Fitting a minibinder to a DUF1798 family protein

The binder covers a mostly helical surface of a DUF1798 family protein from Bacillaceae, where hydrophobic side chains lie among acidic and basic ones and a polar loop. The minibinder has 78 residues and three helices. Structures and outcomes alike come from computation, and no measurement has confirmed which way any change moves binding.

Target sequence: MAIQIVQLKRQINELRALNEEAYHNFHKYRLGEDEADFYEDVKPFADCVREKLEETVSHILRFLERAKPAYVHPQQIDQLAENFEMVSVTCFQKDTKKKRFNEQYKSIEYTLSMVLQAIEEENKQE

Starting design, the first lead: MDFRVPRRVPQEIAVADFGPNSKSIAYLANRLLALIEQAENAGSPAERAEIETRFERLFRVAIKNVLQTLGLDGDDDN

This is the structural model for those sequences.
């Protein structure tokens, strides 16, 4: 259990880093002065996000089923997955609306930070 | 299998068929095609159902992306 918790925290922090990378891509490509290459930029990043997201979401959901924290629910994890799948590709588009991207970016970070908090609180009970 | 039976849809949509602002759509389309193939090759009903759930979610993402790209979703007035 302790090793799985350390691995889950690492996986969540990897997702947070990918969300930051999406934010940087958004600012890099949003004005159209740079153009992303499909094979060098878009596909590798989106594939990486998808792979890490799928693995980590399943681990988060199993953690929530056991710990049942009052402030994080599986519905938020489903929304996290949808938002992340969206930003992983829209961060390369020049016409992505800034307000929409920022709302998704912040929602992803908030949900991940709440899961980390729940993990830390569960660890204190051990 | 009869060699005259065409493969279903091409295994991958060529990126060159999309303009420079549509690479995200190309990625999503290719991802959806891959999920169709995975569902066809699923080894159990449970595996197929899981793949179909991922397909449905990604399809919603793709539709939202298209509407957003075309300016038809109503969010964020410029």
């Amino acid at each position: 259990m302790a090793i799985q918790i350390v691995q889950l925290k690492r996986q969540i922090n990897e997702l947070r880093a990918l969300n930051e990378e999406a934010y940087h891509n958004f600012h890099k490509y949003r004005l159209g002065e740079d153009e992303a290459d499909f094979y060098e930029d878009v596909k590798p990043f989106a594939d990486c996000v998808r792979e890490k997201l799928e693995e980590t979401v399943s681990h988060i959901l199993r953690f929530l089923e056991r710990a049942k924290p009052a402030y994080v629910h599986p519905q938020q994890i489903d929304q996290l997955a949808e938002n992340f799948e969206m930003v992983s590709v829209t961060c390369f588009q020049k016409d992505t609306k800034k307000k929409r991207f920022n709302e998704q970016y912040k929602s992803i970070e908030y949900t991940l930070s709440m899961v980390l908090q729940a993990i830390e609180e569960e660890n204190k009970q051990e | 299998m009869d060699f005259r039976v065409p493969r279903r849809v091409p295994q991958e949509i060529a990126v060159a068929d999309f303009g420079p602002n549509s690479k995200s759509i190309a990625y999503l389309a290719n991802r959806l095609l891959a999920l169709i193939e995975q569902a066809e090759n699923a080894g159990s009903p449970a595996e197929r159902a899981e793949i179909e759930t991922r397909f449905e979610r990604l399809f919603r993402v793709a539709i939202k992306n298209v509407l957003q790209t075309l300016g038809l979703d109503g969010d964020d007035d410029n």

Problem 1. In helix 2, binder Ser24 hydrogen-bonds to target Gln93 and the backbone of Val89. What does proline in place of Ser24 do?

Solution. The predicted effect is neutral, and only improvements are carried forward. Proline touches both residues without the hydrogen bonds, suggesting that those bonds are dispensable.

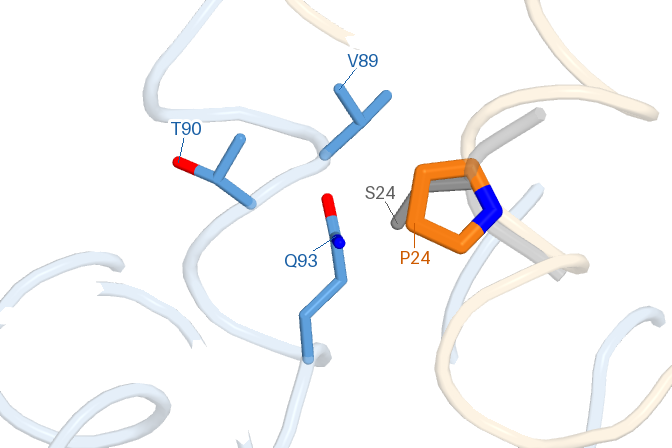
Proline (orange) in place of Ser24 (gray), with target Val89, Thr90 and Gln93 in blue. Throughout, dashed lines are the polar contacts of just the one model drawn; some don't hold up in repeat predictions, and the text doesn't count them.

Problem 2. Binder Tyr27 lies against target Phe38, Lys43, Ala46 and Val89 and hydrogen-bonds to Asp47. Leu28 touches target Val89, Arg31 pairs with Glu54, and Gln68 meets Arg100. What follows from histidine in place of Tyr27, proline in place of Leu28, glutamate in place of Arg31 and arginine in place of Gln68?

Solution. The predicted effect is strongly negative, and the binder cannot be placed reliably. A smaller ring and a mid-helix proline are plausible causes, though neither is isolated.

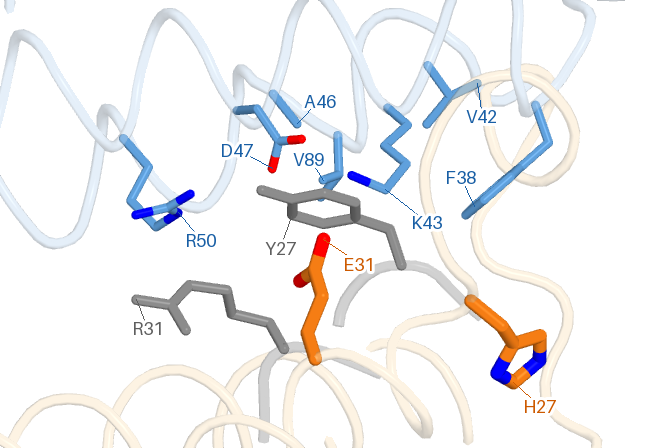
Histidine in place of Tyr27 and glutamate in place of Arg31, overlaid on the earlier pose near target Phe38, Asp47 and Arg50.

Problem 3. Binder Val61, in helix 3, rests on target Glu82, Glu85 and Met86. How does methionine in its place fare?

Solution. This step has a negative predicted effect. Methionine reaches the same residues, so its extra length may crowd a site that valine already fills.

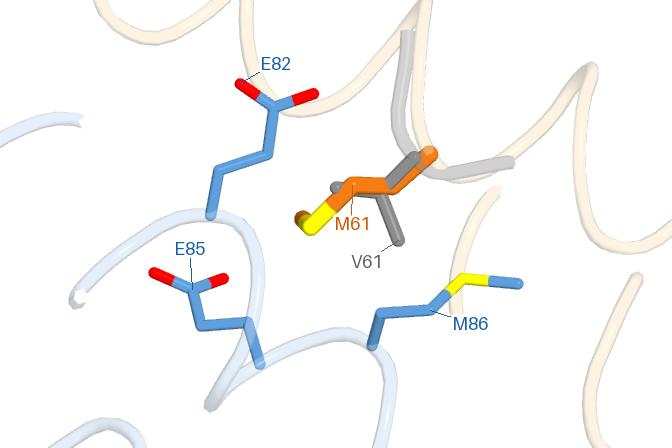
Methionine in place of Val61, beside target Glu82, Glu85 and Met86.

Problem 4. Binder Val5, in helix 1, has no lasting contact with the target. What about isoleucine in its place?

Solution. The predicted effect is neutral. The larger side chain finds no partner on the target either.

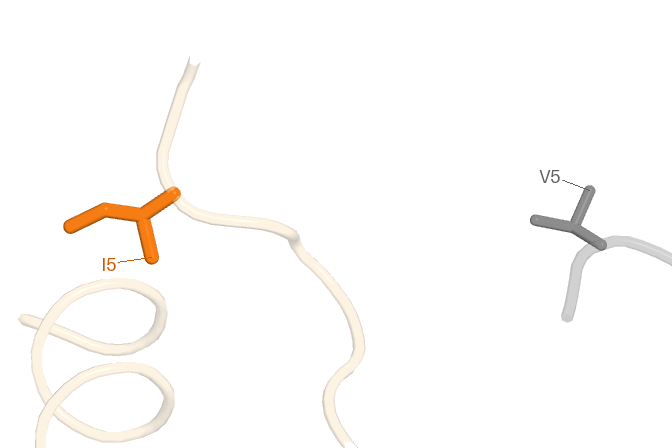
Isoleucine in place of Val5, with no target residue nearby.

Problem 5. Asp76, in the binder's tail, grazes target Lys97. Does proline in place of Asp76 matter?

Solution. Its predicted effect is negligible. Proline also just brushes Lys97, so the lost charge probably contributed little.

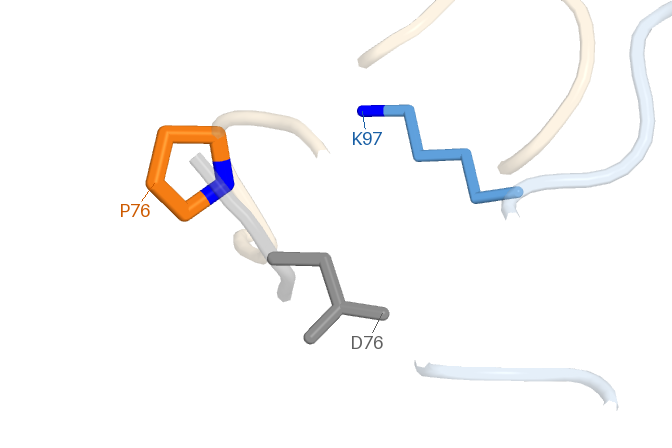
Proline in place of Asp76, near target Lys97.

Problem 6. Binder Tyr27 and Leu28 both meet target Val89, Arg57 touches Ala81, and Asp73 pairs with Arg100. What comes of leucine in place of Tyr27, phenylalanine in place of Leu28, aspartate in place of Arg57 and glutamine in place of Asp73?

Solution. A large negative effect is predicted, with no dependable arrangement of the complex. Leucine lacks tyrosine's ring and hydroxyl, which may matter, but the other changes could share the blame.

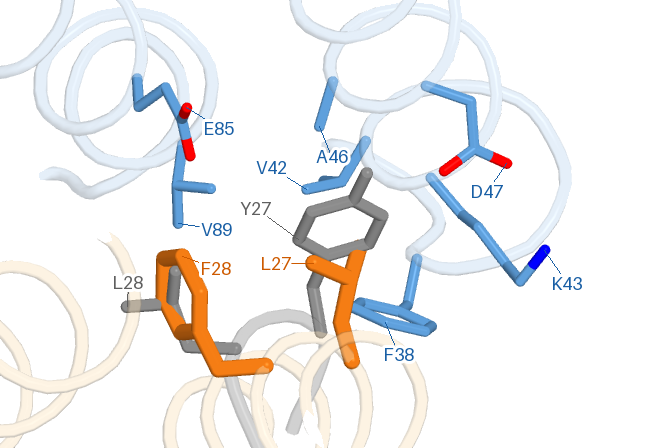
Leucine in place of Tyr27 and phenylalanine in place of Leu28, near target Phe38, Asp47 and Val89.

Problem 7. Binder Leu32, in helix 2, makes no regular contact with the target. What happens with alanine in its place?

Solution. The predicted effect is strongly positive, and this becomes the current lead. Alanine also stays off the target, but binder Gln68 gains hydrogen bonds to target Gln93 and Asp95. Binder Lys23 trades target Glu35 for Tyr39, and Ser24 loosens from Val89. A smaller side chain may let the helices settle differently, although similar shifts accompany the setback in step 3, so contacts alone do not explain the gain.

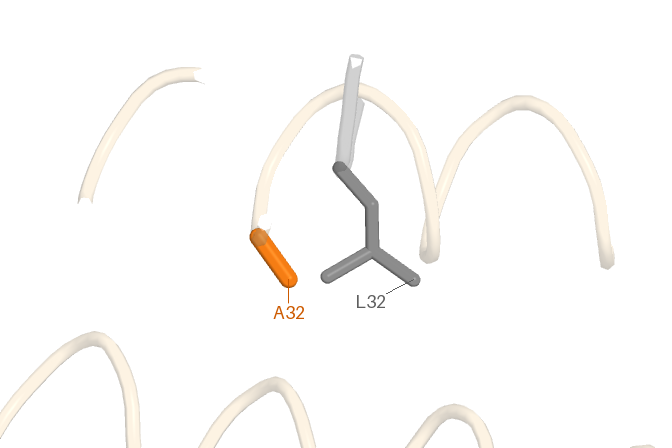
Alanine in place of Leu32, with no target residue nearby.

Problem 8. Binder Ser24 now only skims target Phe38, Val42, Val89 and Gln93. What does glutamine in its place do?

Solution. The effect is predicted to be neutral. Glutamine sits more fully against Phe38, Val89 and Gln93, perhaps offset by binder Gln68 losing its bond to Gln93.

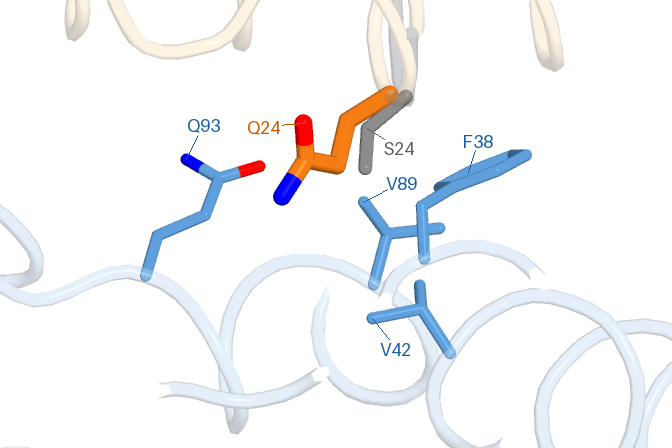
Glutamine in place of Ser24, among target Phe38, Val42, Val89 and Gln93.

Problem 9. In the current lead, binder Asp76 lightly touches target Arg100. How does proline in place of Asp76 fare here?

Solution. No appreciable effect is predicted. Proline rests against Arg100, a contact that seems to add little.

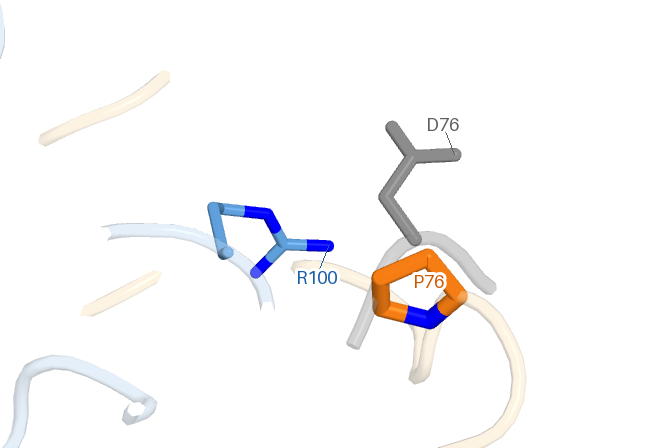
Proline in place of Asp76, beside target Arg100.

Problem 10. Binder Gln38, in helix 2, has no stable target partner. What follows from glutamate in its place?

Solution. The predicted effect is neutral, probably because the new charge sits away from the interface.

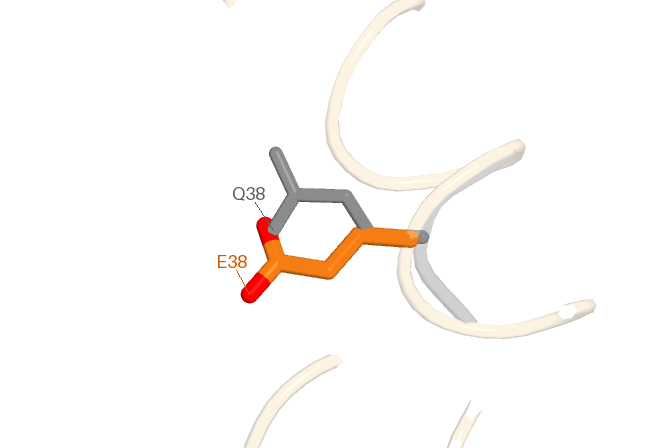
Glutamate in place of Gln38, with no target residue nearby.

Problem 11. Binder Tyr27 still lies among target Phe38, Lys43, Ala46 and Val89, hydrogen-bonding to Asp47. What about lysine in place of Tyr27?

Solution. This change has a strongly negative predicted effect and leaves the binder's position uncertain. Lysine could in principle pair with Asp47, but a flexible, charged chain apparently cannot replace the ring's broad packing surface.

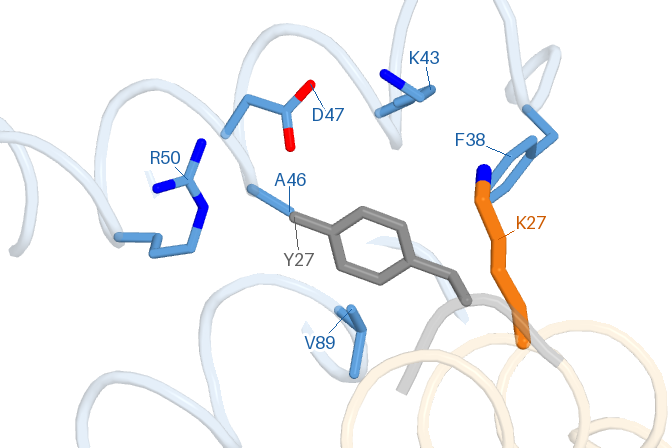
Lysine in place of Tyr27, overlaid on the earlier pose near target Phe38, Lys43, Asp47 and Val89.

Problem 12. Binder Ser24 remains in glancing contact with target Phe38, Val42, Val89 and Gln93. What comes of phenylalanine in its place?

Solution. The predicted effect is negative. The ring meets target Phe38, Val42, Phe92 and Gln93, while binder Gln68 loses its bond to Gln93. Glutamine causes that same loss harmlessly, so rigid bulk is the likelier trouble.

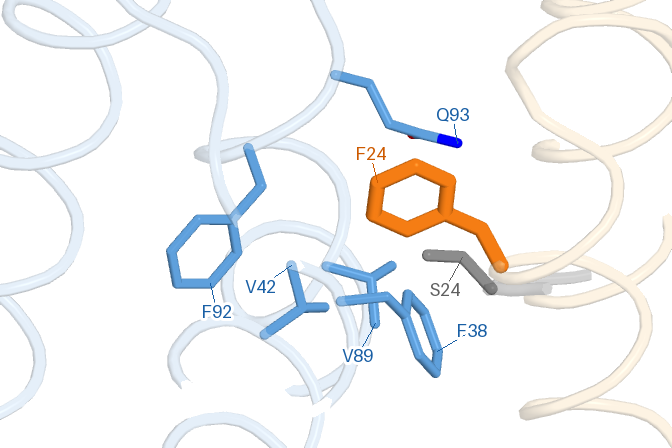
Phenylalanine in place of Ser24, among target Phe38, Val42, Phe92 and Gln93.

Problem 13. Asp73, in the binder's tail, forms salt bridges with target Lys97 and Arg100. How does tyrosine in place of Asp73 fare?

Solution. A neutral effect is predicted. Tyrosine lies against target Met86 and Arg100, and this packing may compensate for the lost charge pairs.

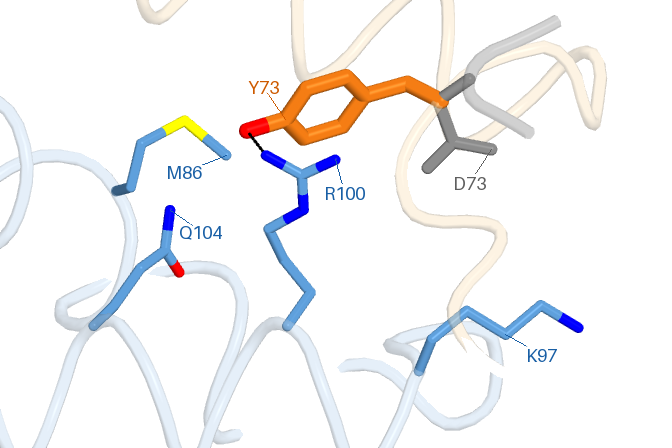
Tyrosine in place of Asp73, near target Met86, Lys97 and Arg100.

Problem 14. Binder Val5 and Pro10 lack lasting target contacts, Ser24 skims the patch around target Phe38, and Asp76 grazes Arg100. What happens with isoleucine in place of Val5, threonine in place of Pro10, and proline in place of both Ser24 and Asp76?

Solution. Together their predicted effect is positive, and all four enter the current lead. Pro24 nestles against target Phe38 and Val89. Binder Leu28 gains contact with Val89 and Asp75 with Lys97, while Gln68 loses its bond to Gln93. Closer hydrophobic packing may help, but no change earns sole credit: three are neutral singly in earlier steps, and threonine is untested alone.

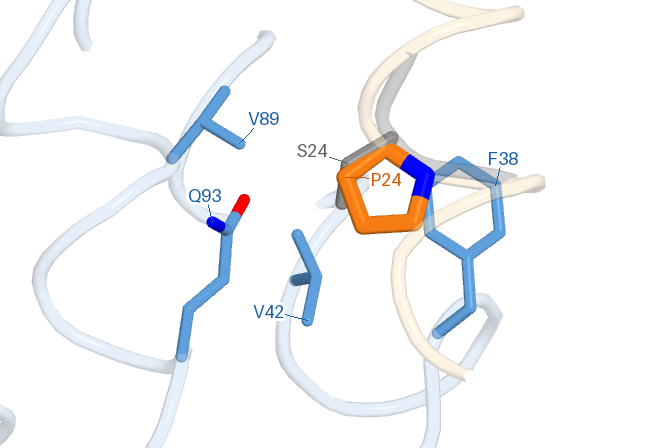
Proline in place of Ser24, among target Phe38, Val42, Val89 and Gln93.

Problem 15. Binder Arg31, Arg57 and Arg60 pair with target Glu85, Asp78 and Glu82 respectively, and Gly74 brushes Arg100. What follows from valine in place of Arg31, glutamate in place of Arg57, lysine in place of Arg60 and isoleucine in place of Gly74?

Solution. The predicted effect is strongly negative. Lysine keeps the Glu82 salt bridge, but those to Glu85 and Asp78 vanish, and binder Glu57 sits near target Glu85. Binder Gln68 also loses target Asp95. Poorer charge matching is a likely cause, though the changes are not separated.

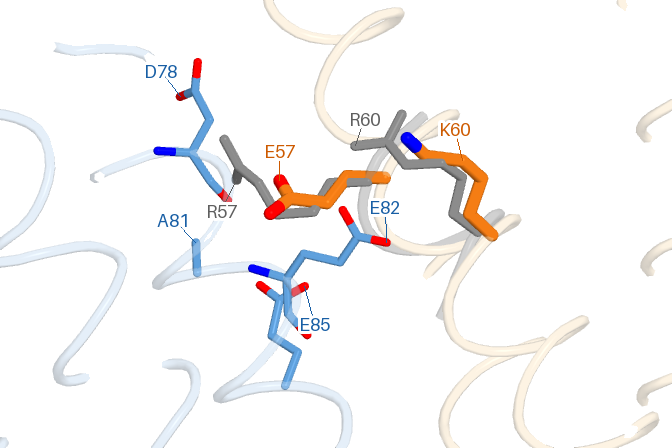
Glutamate in place of Arg57 and lysine in place of Arg60, facing target Asp78, Ala81, Glu82 and Glu85.

Problem 16. Binder Pro24 touches target Phe38 and Val89, while binder Val9, Gln38 and Thr53 have no regular target partners. What about alanine in place of Val9, asparagine in place of Pro24, glutamate in place of Gln38 and histidine in place of Thr53?

Solution. The combined predicted effect is neutral. Asparagine hydrogen-bonds to target Gln93 and histidine to Asp78, possibly balancing the lost Phe38 contact.

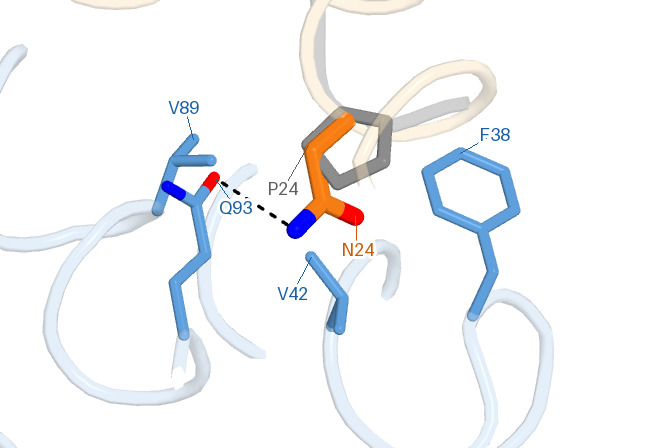
Asparagine in place of Pro24, near target Phe38, Val89 and Gln93.

Problem 17. Binder Gln38 still lies clear of the target. What does glutamate in its place do alone in the current lead?

Solution. Again the predicted effect is neutral. Glutamate finds no target partner, and a new contact between binder Pro76 and target Arg100 seems unimportant.

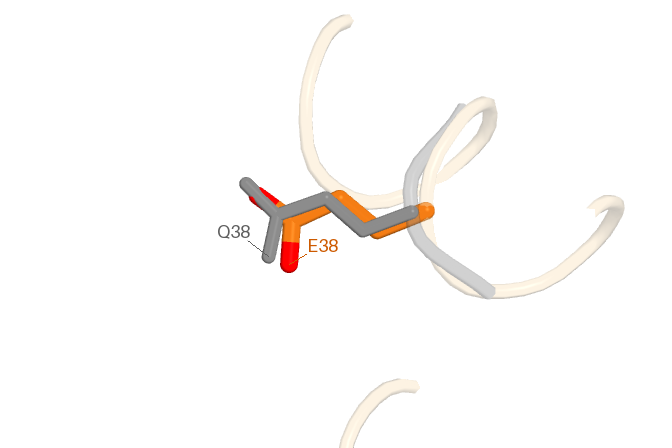
Glutamate in place of Gln38, with no target residue in range.

Problem 18. Binder Pro24 rests on target Phe38 and Val89. How does asparagine in its place fare alone?

Solution. The predicted effect is neither positive nor negative. Asparagine keeps Val89 and exchanges Phe38 for a hydrogen bond to target Gln93, apparently an even trade.

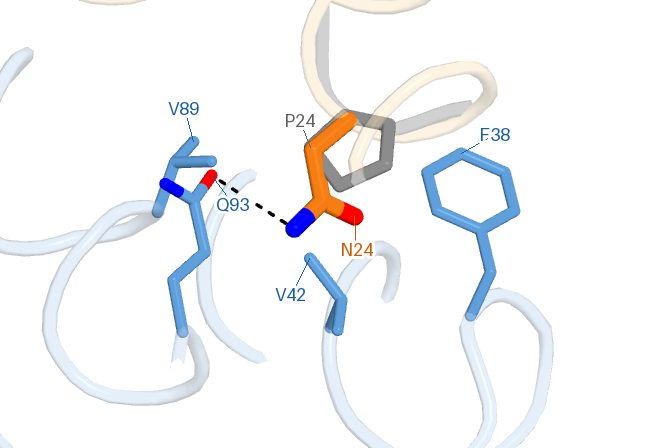
Asparagine in place of Pro24, among target Phe38, Val42, Val89 and Gln93.

The best design is the lead from step 14, carrying Ile5, Thr10, Pro24, Ala32 and Pro76. Relative to the start, the predicted effect is strongly positive, and the interface is modelled with confidence.

Final sequence: MDFRIPRRVTQEIAVADFGPNSKPIAYLANRALALIEQAENAGSPAERAEIETRFERLFRVAIKNVLQTLGLDGDPDN

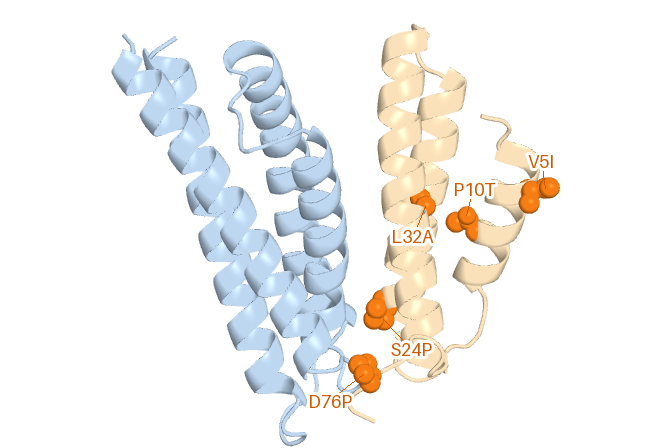
The final complex, with the target pale blue, the binder pale orange and the changed side chains as orange spheres.

Against this target, the predictions favor an interface carried by binder helices 2 and 3. Position 27 suits tyrosine, its ring against target Phe38 and Val89 and its hydroxyl available to Asp47. Arginines at binder positions 31, 54, 57 and 60, with Lys64, complement the acidic stretch of target Glu54, Asp78, Glu82 and Glu85. Polar Asn65 and Gln68 on the binder hydrogen-bond to the target's loop.

The predictions also favor compact side chains: alanine at binder position 32, even without target contact, and valine at 61. Position 24 accepts proline, serine, asparagine or glutamine, and the tail tolerates the single changes tried. They argue against replacing Tyr27, placing phenylalanine at 24 or methionine at 61, and probably against removing positive charge opposite the target's acidic stretch.